The surface that this binder covers on the enamine deaminase RidA, from Pseudomonadota, is made of loops: one near the start of the chain, one about a third of the way along, and one near the end. They mix proline rings and charged side chains with exposed backbone.

Target sequence: MKTIRSPRVAEAPPQTWSNMKVVNGYFHIAGMTGSGPKGEHPGDDMYIQAKSIFQKFKDLLEAAGGKMNDIMSITVYVTNLDENTEVWRARREFFTGDFPCSTLIEVKRVGSPQASPPLKVEINATGVIGAGG

The starting design is a minibinder of 85 residues: SNSKRDYSKLLLTDSQMEKLAKKYEEKLKKGEAVIIPLKDVIKTDFDFTLEIVRMSYDEERSLIFFMIKDKKGNLIKSFQIMVPN

None of these binders has been made or tested, so all structures and binding outcomes are computed predictions. Each step applies several replacements to the best design so far, called the parent.

Step 1 makes Y7L, F65L and L75F. The binder's loop residue Tyr7 rests against target Gln114, and Phe65, on strand 3, covers the target from Glu11 to Pro14. Leu75, in another loop, grazes target Pro13 and Gln114. The predicted verdict on the three is greatly reduced binding, and the parent stays. The variant cannot be placed reliably on the target. Removing two aromatic rings from the interface may be the cause, although the replacements cannot be judged separately.

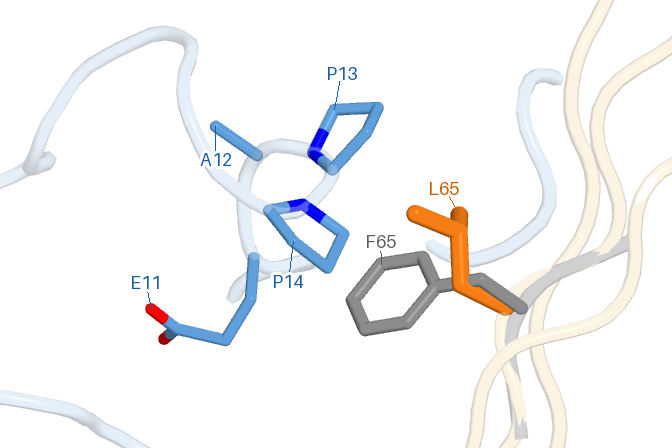
F65L, overlaid on the parent's pose beside target Glu11 to Pro14, with the old side chain gray, the new one orange and target residues blue. The close-ups each come from a single predicted structure, whose polar contacts are dashed; the discussion ignores those that don't recur across predictions.

Step 2 makes L11N in a loop, and K77L and F79Q on strand 4. Leu11 and Lys77 have no lasting target contact, and Phe79 only brushes target Lys38. With these replacements, the binder is predicted to bind more readily, and it becomes the parent. Asn11 lies against target Glu40 and hydrogen-bonds to the backbone of His41, while Gln79 lightly meets target Lys38 to Glu40. Binder Leu77 and Ser8 also settle against His41. Binder Tyr7 gains a backbone-to-backbone bond with target Ser116, though Ser56 loses its bond to target Arg5. The gain probably comes from engaging the His41 loop, where an amide can bond as a leucine side chain cannot.

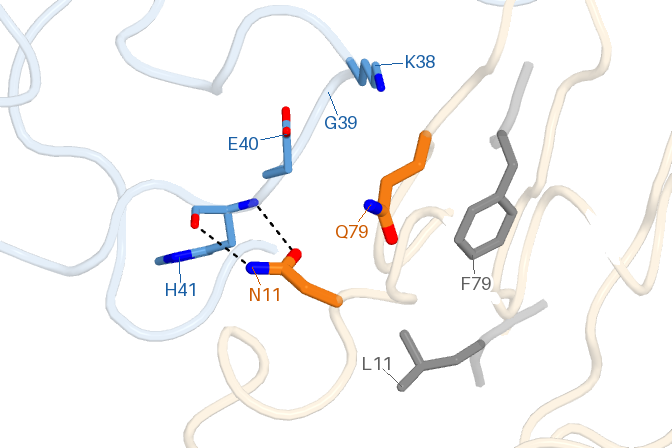
F79Q and L11N beside target Lys38, Gly39, Glu40 and His41.

Step 3 makes K4Y and Q80F. Loop residue Lys4 grazes target Ser116. Gln80, on strand 4, contacts target Ala10 and Lys38, hydrogen-bonds to the Glu11 backbone, and pairs its own backbone with that of Lys38. Predicted affinity shows a steep decline from the parent, which is kept. No dependable bound structure emerges. A phenyl ring cannot reproduce the amide's hydrogen bond, which may undo a link between two target loops.

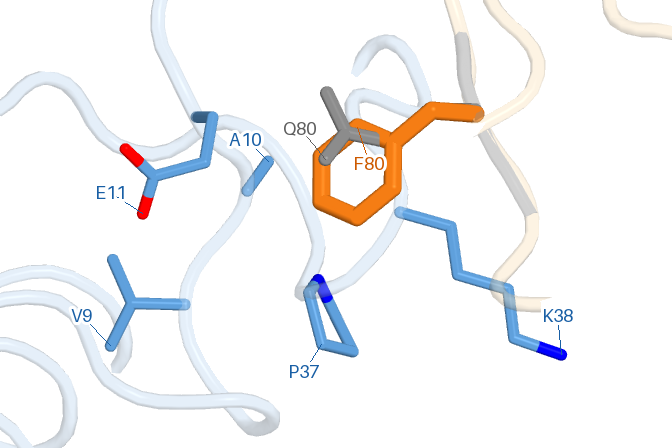
Q80F, overlaid on the parent's pose near target Ala10, Glu11 and Lys38.

Step 4 makes R5K and I76V. The binder's Arg5, in a loop, bonds through its backbone to target Ser116, and Ile76, on strand 4, leans on target Gln114. The computed binding verdict is an improvement, and both replacements are carried forward. Lys5 keeps the backbone bond, while the smaller Val76 only skims target Gln114 and Ala115. These contacts do not explain the gain.

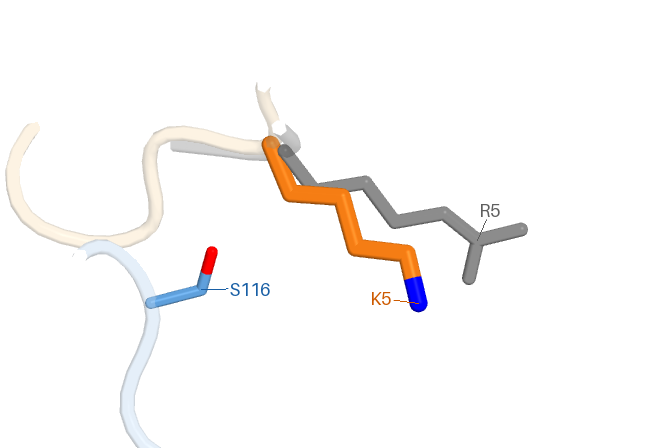
R5K beside target Ser116.

Step 5 makes N11V, R61P and F65H. Asn11 holds target Glu40 and His41. On strand 3, Arg61 grazes target Pro7 and Phe65 covers Glu11 to Pro14. For this binder, the combination is predicted to hinder binding severely, and it is dropped. The variant has no reliable placement, and each replacement is suspect: valine's side chain cannot hydrogen-bond, proline tends to disrupt strands, and histidine is more polar than phenylalanine.

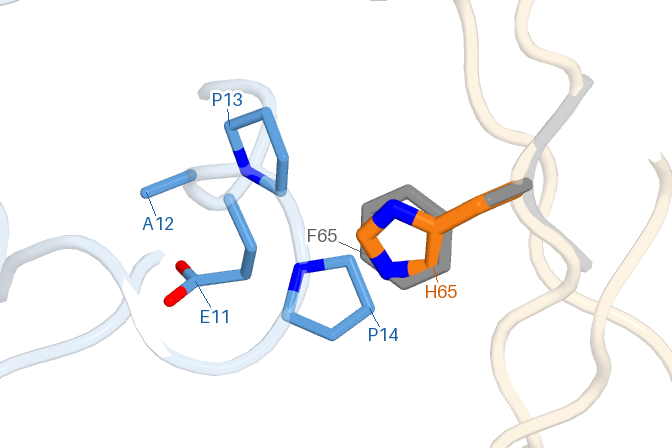
F65H, overlaid on the parent's pose beside target Glu11 to Pro14.

Step 6 makes Y7W and S78R. Tyr7 touches target Ser116 and pairs with its backbone, while Ser78, on strand 4, just reaches target Pro13, Lys38 and Gly39. The verdict on the pair is improved predicted binding, giving a new parent. Trp7 keeps the Ser116 contacts, spreads over target His41 and Ala115, and hydrogen-bonds to the Gln114 backbone. Arg78 meets target Pro13 and bonds to the Glu11 backbone. Both larger side chains can donate hydrogen bonds to backbone carbonyls, and their added reach seems to outweigh binder Phe65 losing target Pro13 and Pro14.

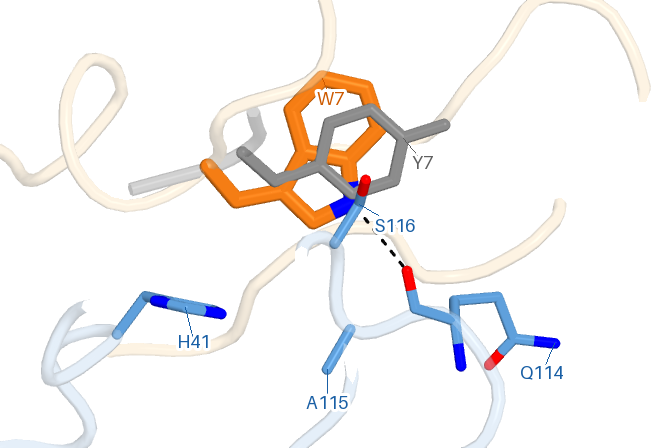
Y7W among target His41, Gln114, Ala115 and Ser116.

Step 7 makes K5N and Q80M. Lys5 bonds through its backbone to target Ser116, and Gln80 links target Ala10 and Glu11 with Lys38. So altered, the binder is expected to bind far less readily, and the parent stands. No trustworthy complex is obtained. Methionine is about as long as glutamine but lacks its amide, which suggests that filling the space at position 80 is not enough.

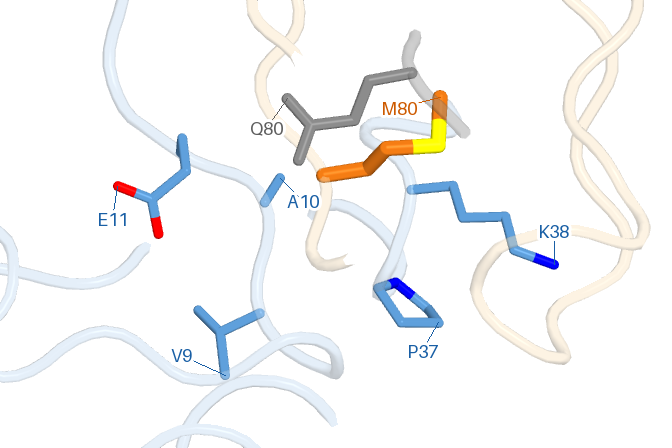
Q80M, overlaid on the parent's pose near target Ala10, Glu11 and Lys38.

Step 8 combines K5N with R78Y. Lys5 has its backbone bond to target Ser116, and Arg78 touches target Pro13 and bonds to the Glu11 backbone. Modelled affinity declines from the parent, so neither is kept. Asn5 preserves its bond, whereas Tyr78 keeps Pro13 but loses Glu11, as does binder Tyr57. The missing arginine bond is a likely cause. Since a complex still forms in the model with Asn5, Q80M also looks the likelier culprit in step 7.

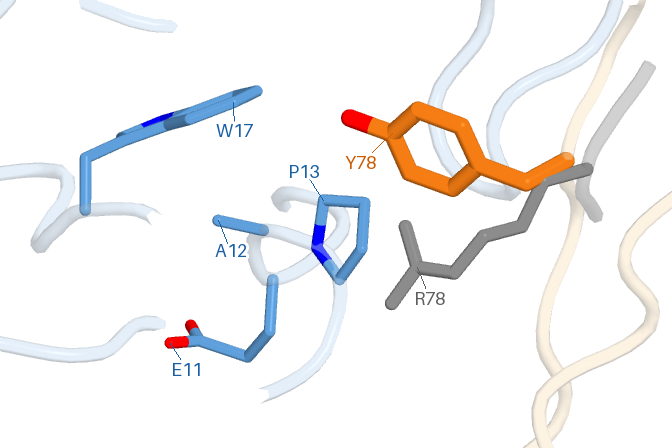
R78Y near target Glu11, Ala12, Pro13 and Trp17.

Step 9 makes S15E on helix 1, and N74E and L75I in a loop. Ser15 and Asn74 make no consistent target contact, and Leu75 brushes target Gln114. The predicted binding verdict is about steady, and the parent is retained. Glu74 now rests on Gln114, Ile75 brushes it, and Glu15 stays off the target. An added contact, then, need not bring a benefit.

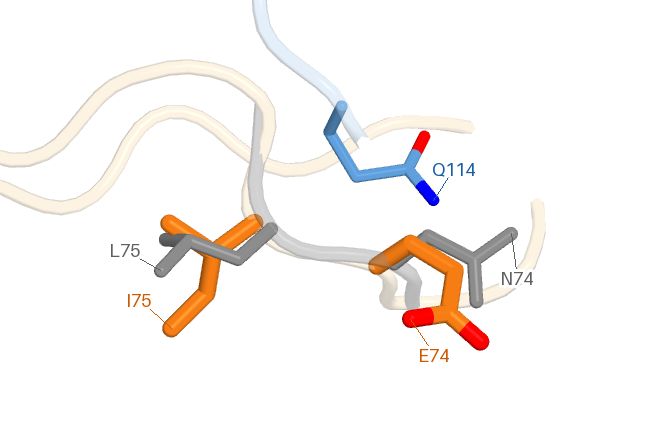
N74E and L75I beside target Gln114.

Step 10 repeats N74E and L75I, this time with R61N. Arg61 and Leu75 graze target Pro7 and Gln114 respectively, and Asn74 has no regular partner. For this binder, the set is computed to be roughly binding-neutral and is not adopted. Asn61 loses touch with the target, while Glu74 and Ile75 only skim Gln114. These positions appear to lie at the tolerant rim of the interface.

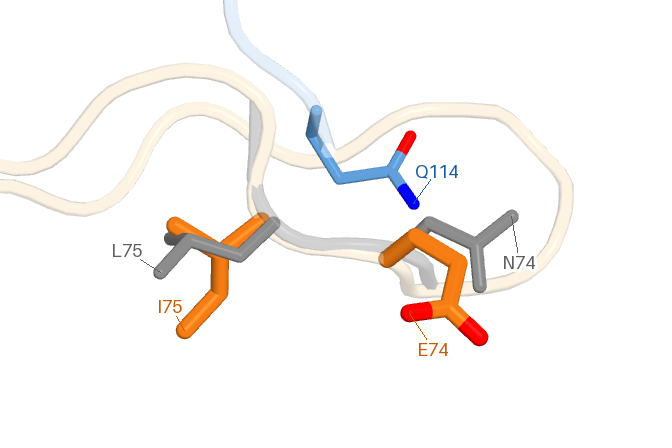
N74E and L75I, shown with target Gln114.

Step 11 makes M55E, N74E and V76I. Met55, on strand 2, lies against target Pro14, Asn74 is free of the target, and Val76 grazes target Gln114. The verdict on these is improved binding in the prediction, and all three enter the parent. Glu55 has only a light contact with Pro14, as do Glu74 and Ile76 with Gln114. Binder Phe65 takes over from Tyr57 against target Glu11. The contacts offer no clear reason for the improvement.

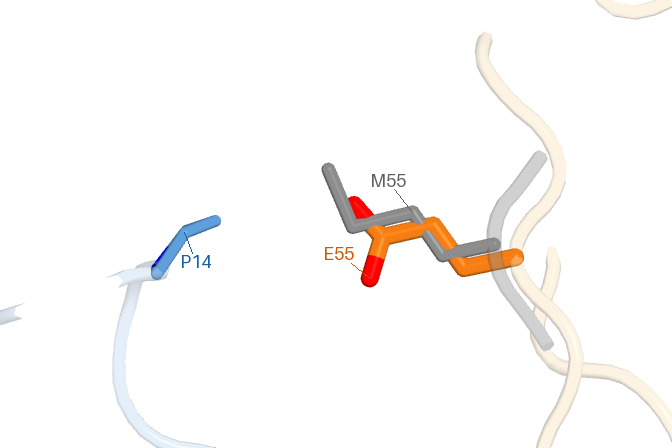
M55E beside target Pro14.

Step 12 makes D6S and M82F. Loop residue Asp6 skims target Ser116 and Pro117, and Met82, on strand 4, sits against target Pro7. Carrying both, the binder is predicted to bind much less readily, and the variant is discarded. Ser6 and Phe82 keep the same partners. A few contacts appear elsewhere, but binder Ser8 and Phe65 lose target His41 and Glu11 respectively. A rigid ring may fit Pro7 less well than flexible methionine, or the aspartate may matter in ways the contacts do not show.

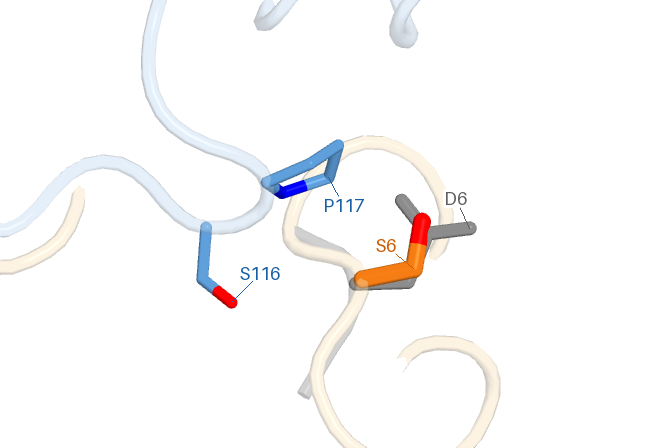
D6S beside target Ser116 and Pro117.

Step 13 makes D6Y and W7H. Asp6 lightly meets target Ser116 and Pro117, while Trp7 spans target His41, Ala115 and Ser116 and bonds to the Gln114 backbone. Computed affinity falls far below that of the parent, which remains. Tyr6 rests on Pro117. His7 keeps most of tryptophan's partners but trades the Gln114 bond for another to the Ser116 backbone. The smaller ring may fill the site poorly, though losing Asp6 could also contribute.

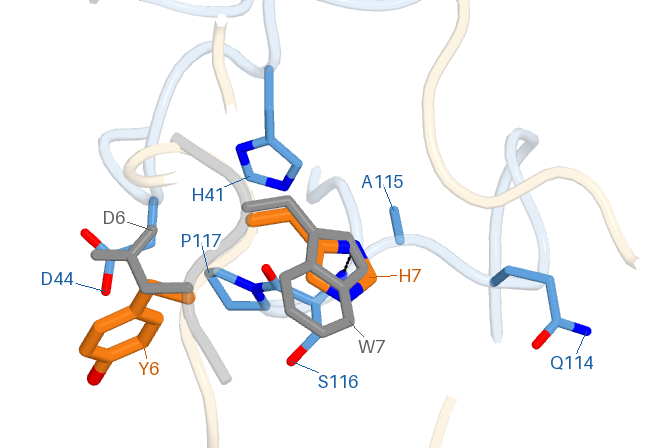
W7H and D6Y near target His41 and Gln114 to Pro117.

Step 14 makes K5Q, R61V and Q80R. Lys5 bonds to target Ser116, Arg61 grazes target Pro7, and Gln80 bridges the backbones of target Glu11 and Lys38. The modelled binding verdict is much worse, and the parent is unchanged. Gln5 keeps its bond and Val61 leaves the target. Arg80 still pairs with the Lys38 backbone, but it bonds to target Val9 instead of Glu11 and no longer nestles against Ala10 and Lys38. Even another hydrogen-bond donor apparently fails to match glutamine's fit.

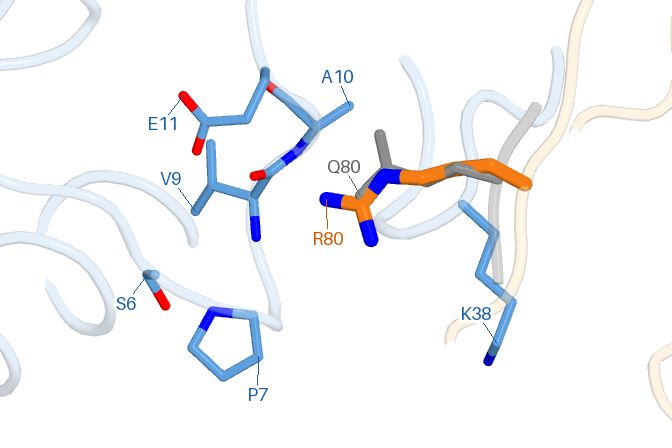
Q80R near target Val9, Ala10, Glu11 and Lys38.

Step 15 makes M17D and R78L. Met17, on helix 1, has no stable target contact, and Arg78 bonds to the backbone of target Glu11. For this binder, the pair is expected to hinder binding greatly, and it is set aside. The bound arrangement becomes uncertain. Leucine cannot supply arginine's hydrogen bond, and aspartate, a poor helix former, may also unsettle the binder's own fold.

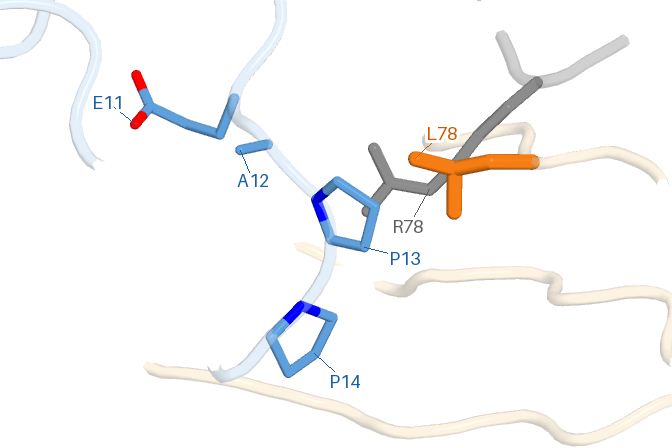
R78L beside target Glu11 to Pro14.

Step 16 makes S8K and R78Y. Loop residue Ser8 sits against target His41, and Arg78 bonds to the target's Glu11 backbone. The predicted verdict on the two is sharply reduced binding, so the parent stays. The binder shifts on the target. Lys8 only grazes target Ser116, and Tyr78 lies on target Pro13 and Trp17 without the Glu11 bond. Binder Trp7 loses target His41, Ala115 and its bond to Gln114. The drop exceeds that with R78Y in step 8, hinting that a long side chain at position 8 dislodges its neighbor.

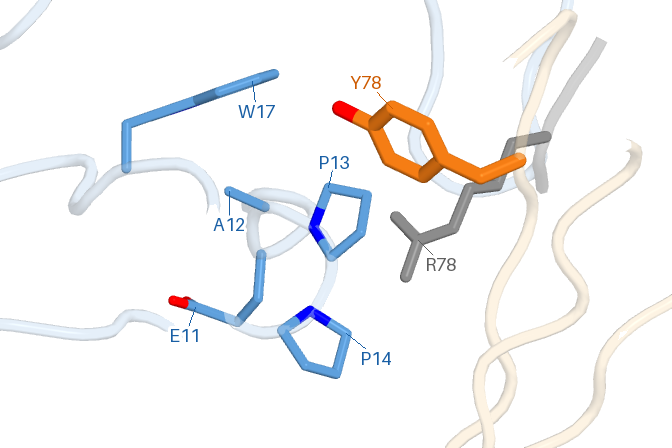
R78Y near target Glu11 to Pro14 and Trp17.

Step 17 makes D6L, N11Y and E74Q. Asp6 skims target Ser116 and Pro117, Asn11 touches target Glu40 and bonds to the His41 backbone, and Glu74 brushes target Gln114. With these in place, the binder is modelled as binding far less readily, and none is kept. Tyr11 bonds to the backbones of target Gly39 and His41, and Gln74 bonds to Gln114. However, the binder moves: Lys5 and Trp7 lose their bonds to target Ser116 and Gln114 respectively, and Ser8 leaves His41. The new contacts seem to come at the expense of more valuable ones.

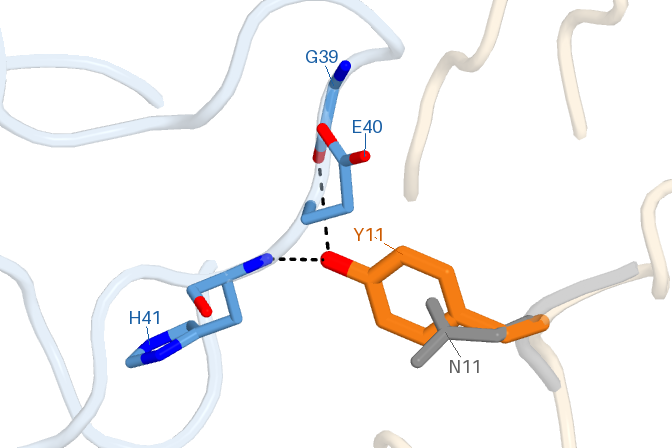
N11Y beside target Gly39, Glu40 and His41, with the parent overlaid on the variant's pose.

Step 18 makes W7Y, Q16E and R78H. Trp7 bridges target His41 and Gln114 to Ser116, Gln16 on helix 1 has no regular target partner, and Arg78 bonds to the target's Glu11 backbone. Predicted affinity shows a large decline from the parent, which is retained. Tyr7 holds only Ser116, and His78 touches target Pro13 without bonding to Glu11. This largely reverses the contacts gained in step 6, which probably accounts for the loss.

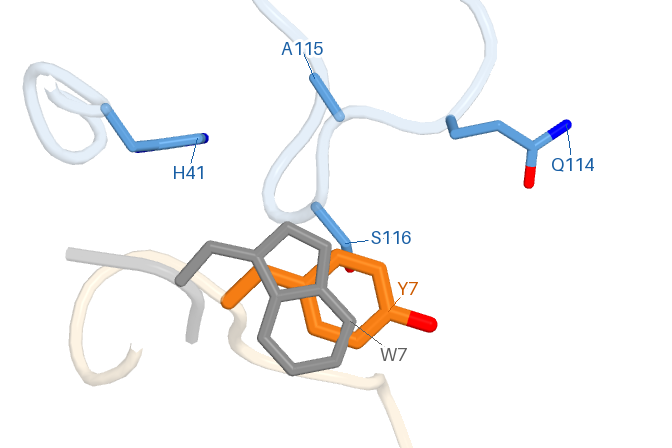
W7Y among target His41, Gln114, Ala115 and Ser116.

The best design overall is the parent formed in step 11, predicted to bind far better than the starting design and with a confidently modelled interface. It carries R5K, Y7W, L11N, M55E, N74E, K77L, S78R and F79Q, with position 76 back to isoleucine.

Final sequence: SNSKKDWSKLNLTDSQMEKLAKKYEEKLKKGEAVIIPLKDVIKTDFDFTLEIVRESYDEERSLIFFMIKDKKGELILRQQIMVPN

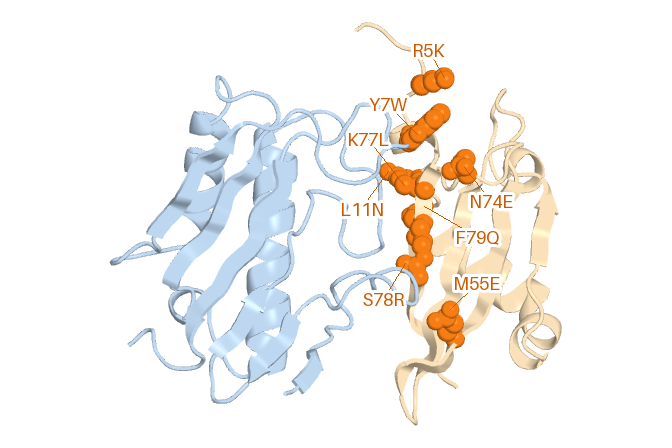
The whole final complex, with the target pale blue, the binder pale orange and the side chains that differ from the start as orange spheres.

For this target, the predictions favor a binder that hydrogen-bonds to exposed loop backbone and touches neighboring loops at once. On strand 4, that means glutamine at 80 between target Glu11 and Lys38, and a long donor, arginine, at 78 to reach the Glu11 backbone. In the binder's early loop, it means tryptophan at 7 between target His41 and Gln114 to Ser116, a small residue at 8, and a compact amide at 11 for the His41 backbone. Nonpolar side chains support these bonds, with binder Leu77 on target His41, Leu63 and Phe65 on Glu11, and Met82 on Pro7. Binder Asp14 forms a salt bridge with target Lys38, Gln79 lies along the same loop, and Tyr57 holds target Arg5.

Because the replacements come in groups, each of these preferences is an inference. The predictions leave some freedom at rim positions 74 and 75. They disfavor variants that replace Gln80, Arg78 or Asn11, shrink Trp7, enlarge Ser8, or give up Phe65 or even the lightly engaged Asp6. They also argue against adding contacts at the cost of the existing hydrogen bonds to the target's backbone.